Scientist: How does a nanobody grip a site that mixes exposed polar backbone, charged side chains and greasy patches across strands, loops and a helix? That is the problem posed by the Fec operon regulator FecR from Enterobacteriaceae, or possibly just one domain of it.

The target sequence is: MTRVQAGTKGILSFSDKPLGEVIATLSRYRNGVLRCDPAVAGLRLSGTFPLKNTDAILNVIAQTLPVKIQSITRYWINISPL

The starting nanobody is: QVQLQESGGGLVQAGGSLRLSCAASGSISSNDVMGWYRQAPGKEREFVAAISSVGITAYADSVKGRFTISRDNAKNTVYLQMNSLKPEDTAVYYCAVRDIYRLDYLYWGQGTQVTVSS

Predicted structure:
Amino acid sequence: MTRVQAGTKGILSFSDKPLGEVIATLSRYRNGVLRCDPAVAGLRLSGTFPLKNTDAILNVIAQTLPVKIQSITRYWINISPL
Amino acid sequence: QVQLQESGGGLVQAGGSLRLSCAASGSISSNDVMGWYRQAPGKEREFVAAISSVGITAYADSVKGRFTISRDNAKNTVYLQMNSLKPEDTAVYYCAVRDIYRLDYLYWGQGTQVTVSS
């Protein structure tokens, strides 16, 4: 059975979205805790990302915005200011 | 070795516009992220905008809707169109290039002064 929904074709698109909202969206596709430090939550992001590997999406975010991926544990990741 | 050459700064009245340019030369990867930071007197340098080689864009919330970043990959040049300028936009604006293989490593330009008078 094939489901067809927005976002279920393996693509996430953001148009001028606050980083906090982007991170909240990504958390729905991951186990564990993914949080966004309030200091960077207001940064705006536009782009299209394949959903296959949410770690790859986080790496692209860290490449583009002045944030770092902080692994508190392997099940708790914080996106924080550089 | 990367060299960054900024231009386009100046004095402008509130509500006005300026366009900043930054040409990058030297050992720069076409995949590197280019962007702009700014520093007002007595304040820490802050992020303004960035653009990846494939067009992913990011902005500080304070400039959203007023500033537009773009790049010309053939010229290794990044632009910042600044509209609806406010006195609080007054700062030295720095071009920056981020090495996508070393994310804590930024190349900086010398900076260009932008002054917005009321």

Colleague: Every structure and every effect on binding we discuss is computed, not measured. Numbering runs sequentially along each chain rather than following an antibody scheme, and mutations are always in the binder.

Scientist: What does p.Leu103Phe do in CDR3?

Colleague: It ranks worse than the starting design. Leucine rests against Gln63 in the target's helix, and so does phenylalanine. The larger ring finds no new partner, though the contacts don't explain the loss.

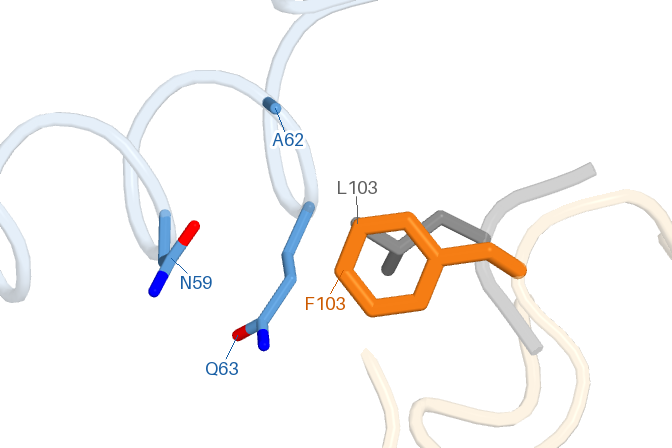
Binder mutation p.Leu103Phe near target Asn59, Ala62 and Gln63, with the old side chain gray, the new one orange and target residues blue. Dashes in these pictures mark polar contacts in a single prediction; some don't hold up in repeat predictions, and the text doesn't count them.

Scientist: And p.Tyr59Trp, in CDR2?

Colleague: That is a predicted gain, and it becomes the current lead. Tyrosine makes a backbone-to-backbone hydrogen bond with target Arg44. Tryptophan keeps it and also lies against the target's Asp16, Arg44 and Ser46, while binder Ile56 picks up target Gly47. The broader ring probably helps by covering more of the strand surface.

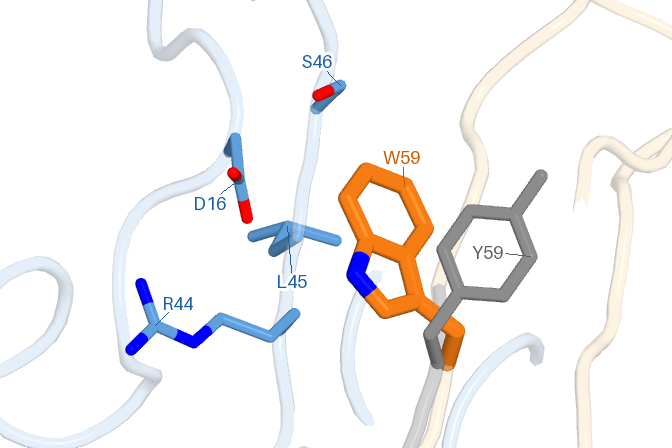
Binder mutation p.Tyr59Trp with target Asp16, Arg44, Leu45 and Ser46.

Scientist: With Trp59 in place, how does p.Thr57Tyr + p.Leu103Ile fare?

Colleague: It underperforms the current lead in silico. Position 57 in CDR2 keeps its backbone hydrogen bond to target Ser46, and tyrosine adds packing there. Ile103 touches target Ala62 and Gln63, as leucine does in the lead. No contact accounts for the drop, and neither mutation can be singled out.

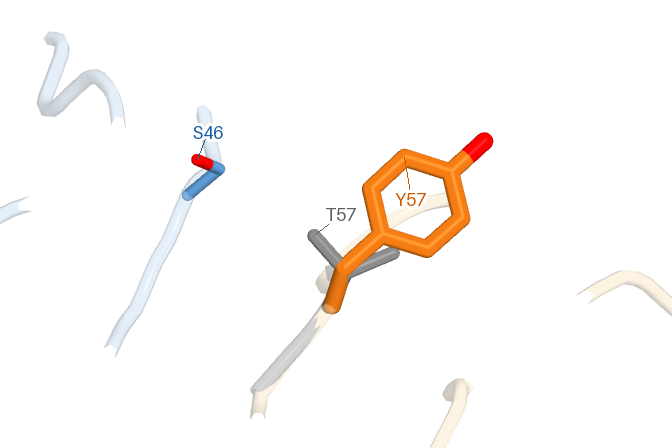
Binder mutation p.Thr57Tyr beside target Ser46.

Scientist: What about p.Val33His + p.Trp59Asp?

Colleague: The pair brings a large predicted loss. No reliable complex emerges, so only the old contacts can guide us. Val33 in CDR1 sits against target Gln63 and Thr64, where histidine may be too bulky. Aspartate at 59 gives up the ring and could put a negative charge near target Asp16. Either might be responsible.

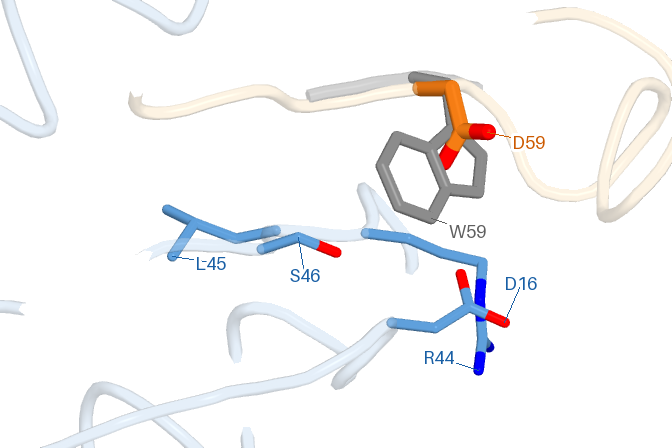
Binder mutation p.Trp59Asp with target Asp16, Arg44, Leu45 and Ser46.

Scientist: How does CDR3 take p.Arg98Glu + p.Leu103Ile?

Colleague: The candidate is predicted to destabilize the complex severely, leaving its geometry uncertain. In the lead, binder Arg98 hydrogen-bonds to the backbone of target Leu65, just past the helix. Glutamate reverses the charge and cannot donate to a backbone carbonyl. That is a plausible cause, although the leucine over target Ala62 and Gln63 changes too.

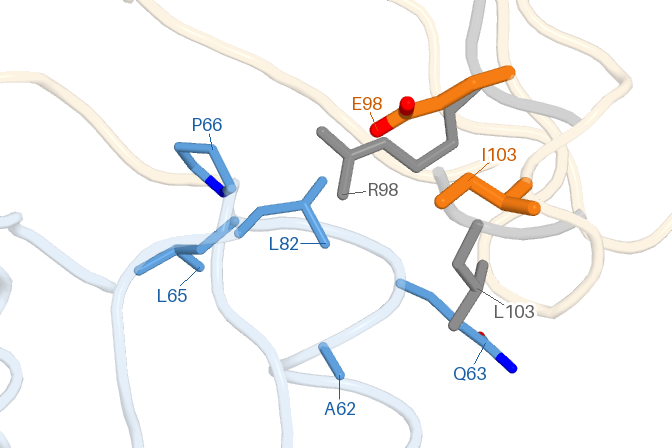
Binder mutations p.Arg98Glu + p.Leu103Ile, overlaid on the lead's pose, with target Ala62, Gln63, Leu65, Pro66 and Leu82.

Scientist: Where does p.Val33Thr + p.Asp104Ile land?

Colleague: It ranks about level with the lead, which stays. Threonine keeps valine's contact with target Thr64 and trades packing on Gln63 for a hydrogen bond to its backbone. In CDR3, Asp104 only grazes target Leu82, whereas isoleucine settles against it. Binder Asp61 also gains packing on target Arg44. These additions bring no net benefit.

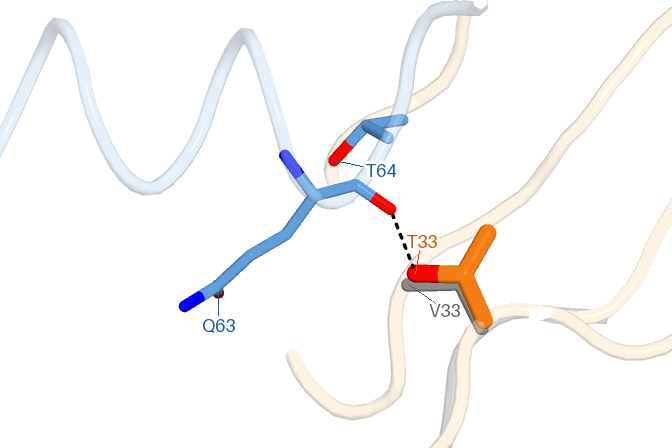
Binder mutation p.Val33Thr beside target Gln63 and Thr64.

Scientist: What happens with p.Arg98Ile alone?

Colleague: It ranks far worse, with no dependable placement on the target. Isoleucine is shorter and has no side-chain donor to replace arginine's bond to the target's Leu65 backbone. This time the loss belongs to position 98 alone.

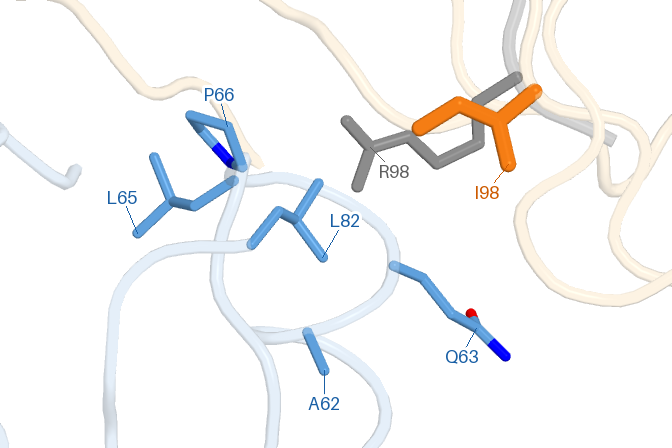
Binder mutation p.Arg98Ile with target Ala62, Gln63, Leu65, Pro66 and Leu82.

Scientist: And p.Thr57Ala?

Colleague: It is predicted to be harmless, but no improvement, so the lead keeps threonine. The hydrogen bond to target Ser46 survives because it joins the two main chains. Threonine's hydroxyl and branching appear dispensable.

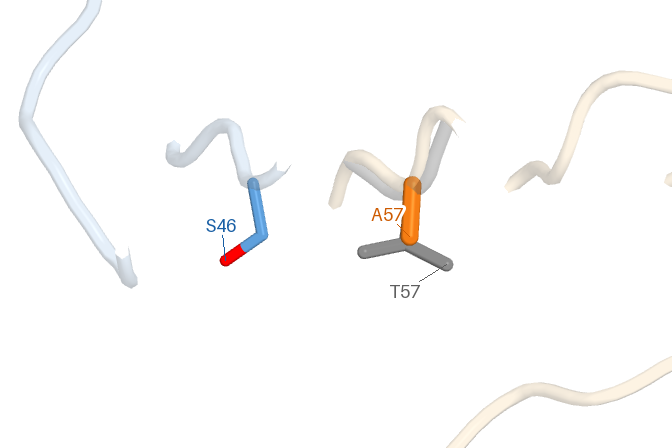
Binder mutation p.Thr57Ala beside target Ser46.

Scientist: What does an aromatic do in p.Arg98Phe?

Colleague: It is predicted to be very harmful, and the binder's position becomes unclear. Phenylalanine offers bulk, but neither the charge nor the donors that arginine brings to the target's Leu65 backbone. Filling the space apparently isn't enough.

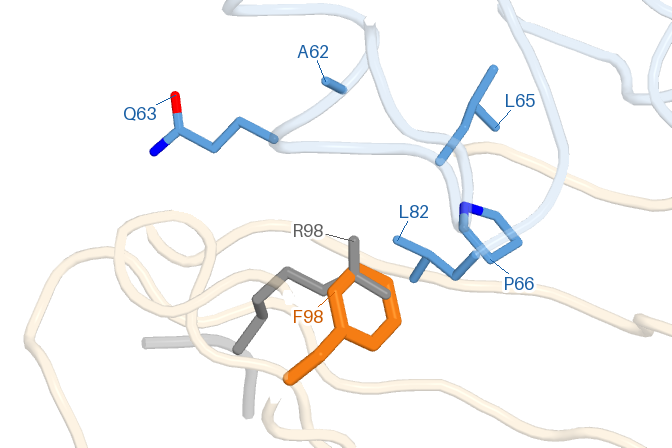
Binder mutation p.Arg98Phe with target Ala62, Gln63, Leu65, Pro66 and Leu82.

Scientist: How about p.Ala50Tyr, at the start of CDR2?

Colleague: That gives a large predicted loss, with no credible docking. Alanine's methyl group already meets target Thr64, so there is probably no room for a ring between the binder and the helix.

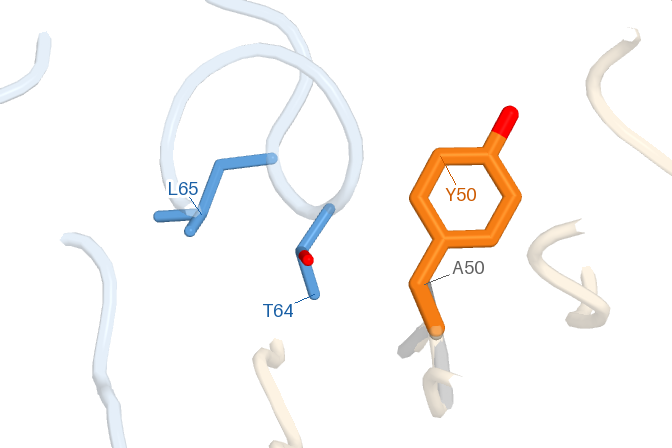
Binder mutation p.Ala50Tyr near target Thr64 and Leu65.

Scientist: What comes of p.Ser52Asn + p.Leu103Ile?

Colleague: The ranking hardly moves, and the lead stands. Ser52 in CDR2 brushes target Thr64, and asparagine brushes both that and Val60. Ile103 keeps target Gln63 but loses Ala62, and binder Ile56 leaves target Gly47. Since Ile103 is tolerated here, suspicion in the earlier pairs leans toward Tyr57 and Glu98, without proof.

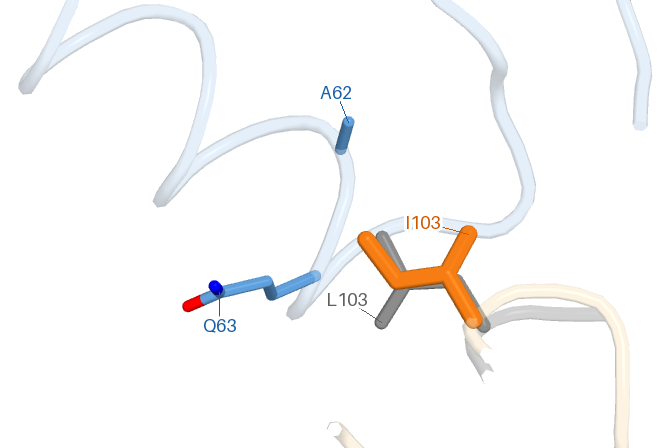
Binder mutation p.Leu103Ile beside target Ala62 and Gln63.

Scientist: And p.Ala58Thr, further along CDR2?

Colleague: It underperforms badly in silico. Alanine nestles against target Leu65. With threonine the binder shifts, and the new residue meets target Leu45, Phe49, Val60 and Thr64, hydrogen-bonding to the last. Binder Ile56 reaches target Val60, but framework Phe47 loses target Leu43, and binder Leu103 loses Ala62 and Gln63. The larger side chain seems to win local contacts at the expense of the overall fit.

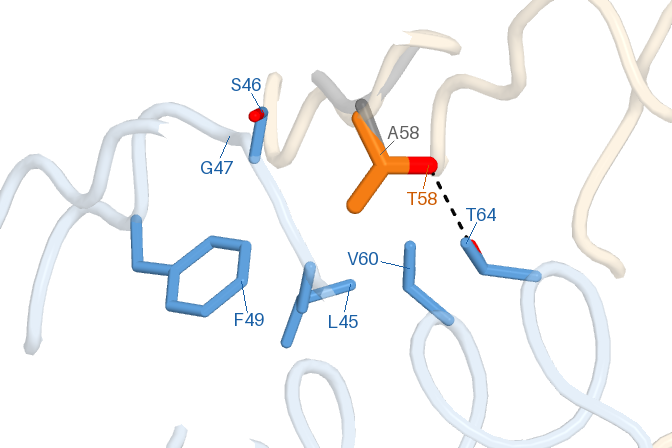
Binder mutation p.Ala58Thr, with the old binder overlaid on the new pose, among target Leu45, Phe49, Val60 and Thr64.

Scientist: What is the result for p.Val33Pro + p.Trp59Tyr?

Colleague: It is predicted to be neutral, so the lead is unchanged. Proline touches target Gln63 and Thr64 as valine does. Tyrosine retains the backbone bond to target Arg44 but gives up tryptophan's packing, and binder Ile56 loses target Gly47. Tyr59 alone ranks below Trp59, so proline may be compensating, though its contacts don't show how.

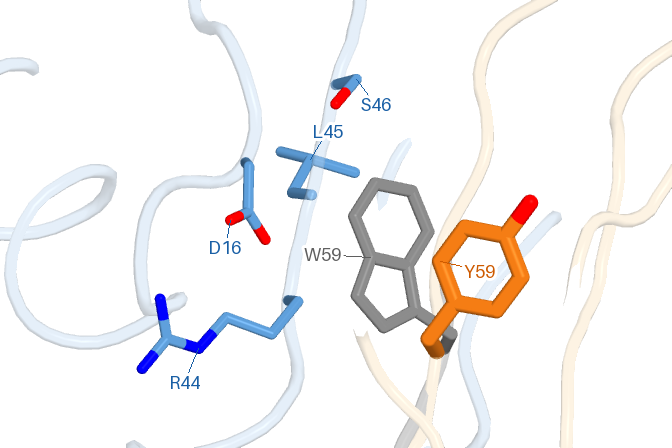
Binder mutation p.Trp59Tyr with target Asp16, Arg44, Leu45 and Ser46.

Scientist: How does p.Ala58Val compare with the lead?

Colleague: It ranks far worse, and no trustworthy arrangement is found. Valine is nonpolar like alanine, but branched like threonine. With both faring poorly, the likely problem is a lack of space next to target Leu65.

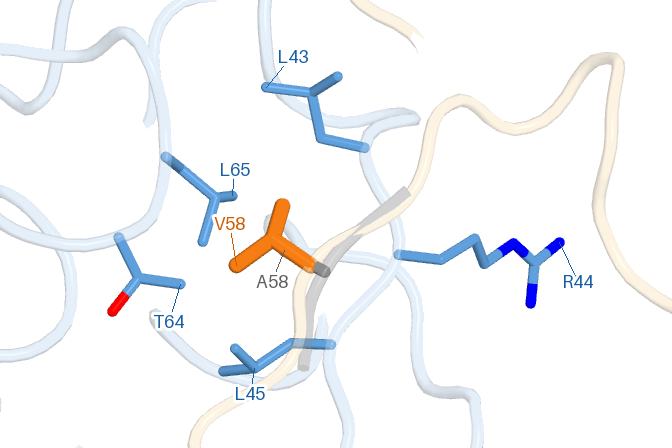
Binder mutation p.Ala58Val, overlaid on the lead's pose, with target Leu43, Arg44, Leu45, Thr64 and Leu65.

Scientist: What about p.Ser52Thr?

Colleague: There is no clear predicted gain or loss, and serine stays. Either residue only skims target Thr64. Elsewhere, binder Phe47 gains target Leu65, while binder Val33, Ile56 and Leu103 lose target Thr64, Gly47 and Ala62, respectively. Those small exchanges seem to matter little overall.

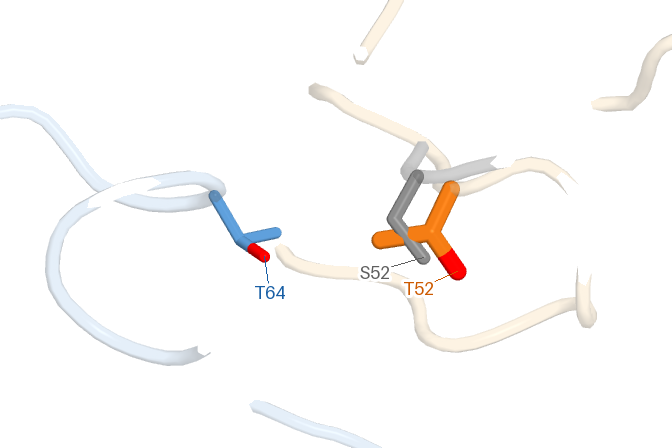
Binder mutation p.Ser52Thr beside target Thr64.

Scientist: And p.Ser52Gly + p.Arg98Ser?

Colleague: Together they are predicted to destabilize the complex greatly, and the binding mode is unresolved. Glycine removes a faint contact with target Thr64, while serine at 98 is probably too short to reach the target's Leu65 backbone. The other replacements of Arg98 make it the likelier cause, but glycine may contribute.

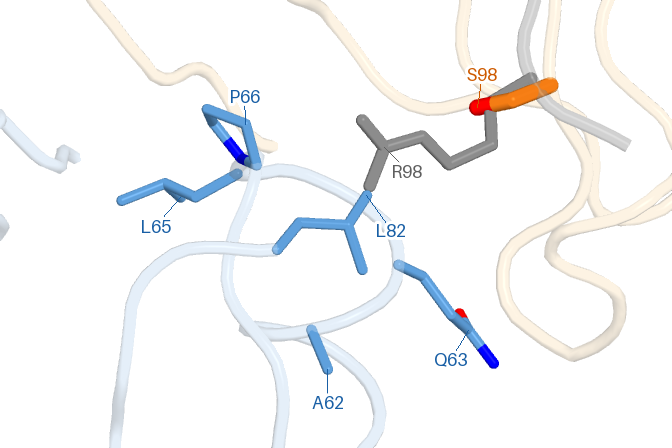
Binder mutation p.Arg98Ser, overlaid on the lead's pose, with target Ala62, Gln63, Leu65, Pro66 and Leu82.

Scientist: How does p.Val33Pro + p.Thr57Lys do?

Colleague: It outperforms the current lead in silico and replaces it. Proline preserves the packing on target Gln63 and Thr64, lysine preserves the backbone bond to target Ser46, and binder Asp61 gains packing on target Arg44. Proline might stiffen CDR1, but the contacts explain little, and neither mutation can take sole credit.

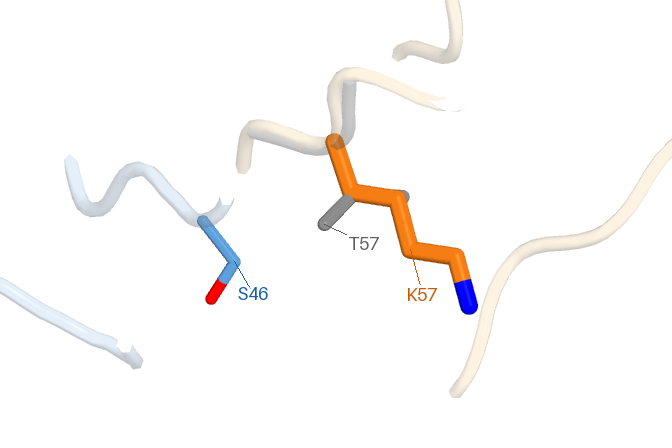
Binder mutation p.Thr57Lys beside target Ser46.

Scientist: On top of Pro33, Lys57 and Trp59, what does p.Leu103Lys do?

Colleague: It ranks about the same and isn't carried forward. Leucine's packing on target Ala62 and Gln63 disappears, and lysine finds no lasting partner. Meanwhile binder Arg98 gains a hydrogen bond to the target's Ala62 backbone, and binder Asp104 settles on target Leu82. Leucine's contacts look replaceable.

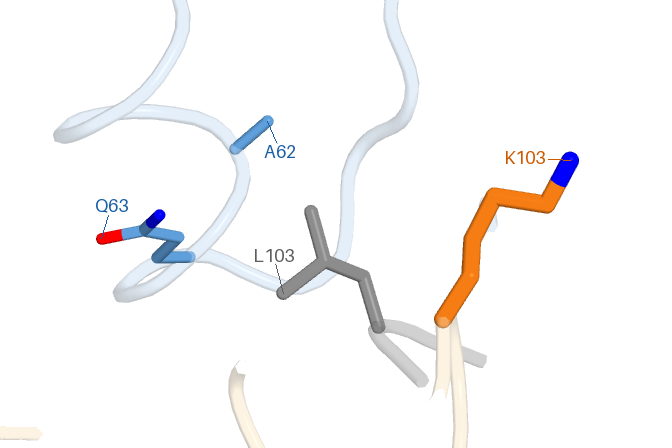
Binder mutation p.Leu103Lys near target Ala62 and Gln63.

Scientist: What about p.Asp32Asn + p.Ile56Val?

Colleague: The pair is predicted to be helpful and becomes the current lead. Position 32 in CDR1 loses a negative charge but has no persistent target contact either way. In CDR2, isoleucine touches target Gly47, Phe49 and Val60, whereas valine exchanges Gly47 for Leu45. The smaller side chain may fit that hydrophobic patch better, though an indirect effect of Asn32 can't be excluded.

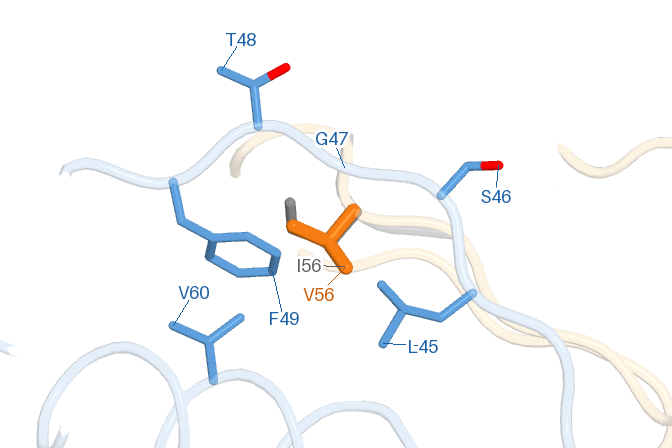
Binder mutation p.Ile56Val with target Leu45, Gly47, Phe49 and Val60.

Scientist: Which design comes out best overall?

Colleague: That candidate, carrying p.Asp32Asn + p.Val33Pro + p.Ile56Val + p.Thr57Lys + p.Tyr59Trp. It ranks far better than the start, and its interface is predicted with confidence.

Its sequence is: QVQLQESGGGLVQAGGSLRLSCAASGSISSNNPMGWYRQAPGKEREFVAAISSVGVKAWADSVKGRFTISRDNAKNTVYLQMNSLKPEDTAVYYCAVRDIYRLDYLYWGQGTQVTVSS

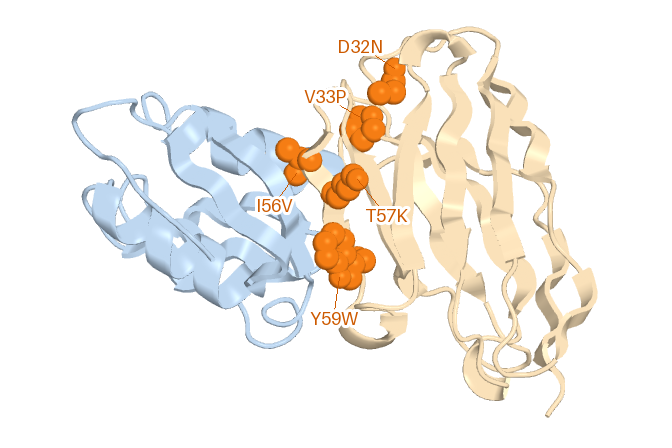
The whole final complex, with the target pale blue, the binder pale orange and side chains that differ from the start as orange spheres.

Scientist: So what does this target want from a binder?

Colleague: The predictions favor a CDR2 that pairs with the target's strand, through backbone bonds from binder positions 57 and 59 to Ser46 and Arg44. Tryptophan at 59 covers that strand, and a compact hydrophobic residue at 56 suits the target's Leu45, Phe49 and Val60. From the framework, Phe47 rests on target Leu43 and Pro66, and Asp61 forms a salt bridge with target Arg44, though no candidate varies either.

At the helix, the predictions favor Arg98, whose long side chain bonds to the backbone of target Gln63 and Leu65, and a compact residue such as proline at 33. Binder positions 52, 57 and 103 allow some variety, but candidates with a ring at 57 or 103 rank worse. Above all, the predictions argue against replacing Arg98 or enlarging the binder's Ala50 and Ala58, which sit close against the target's Thr64 and Leu65.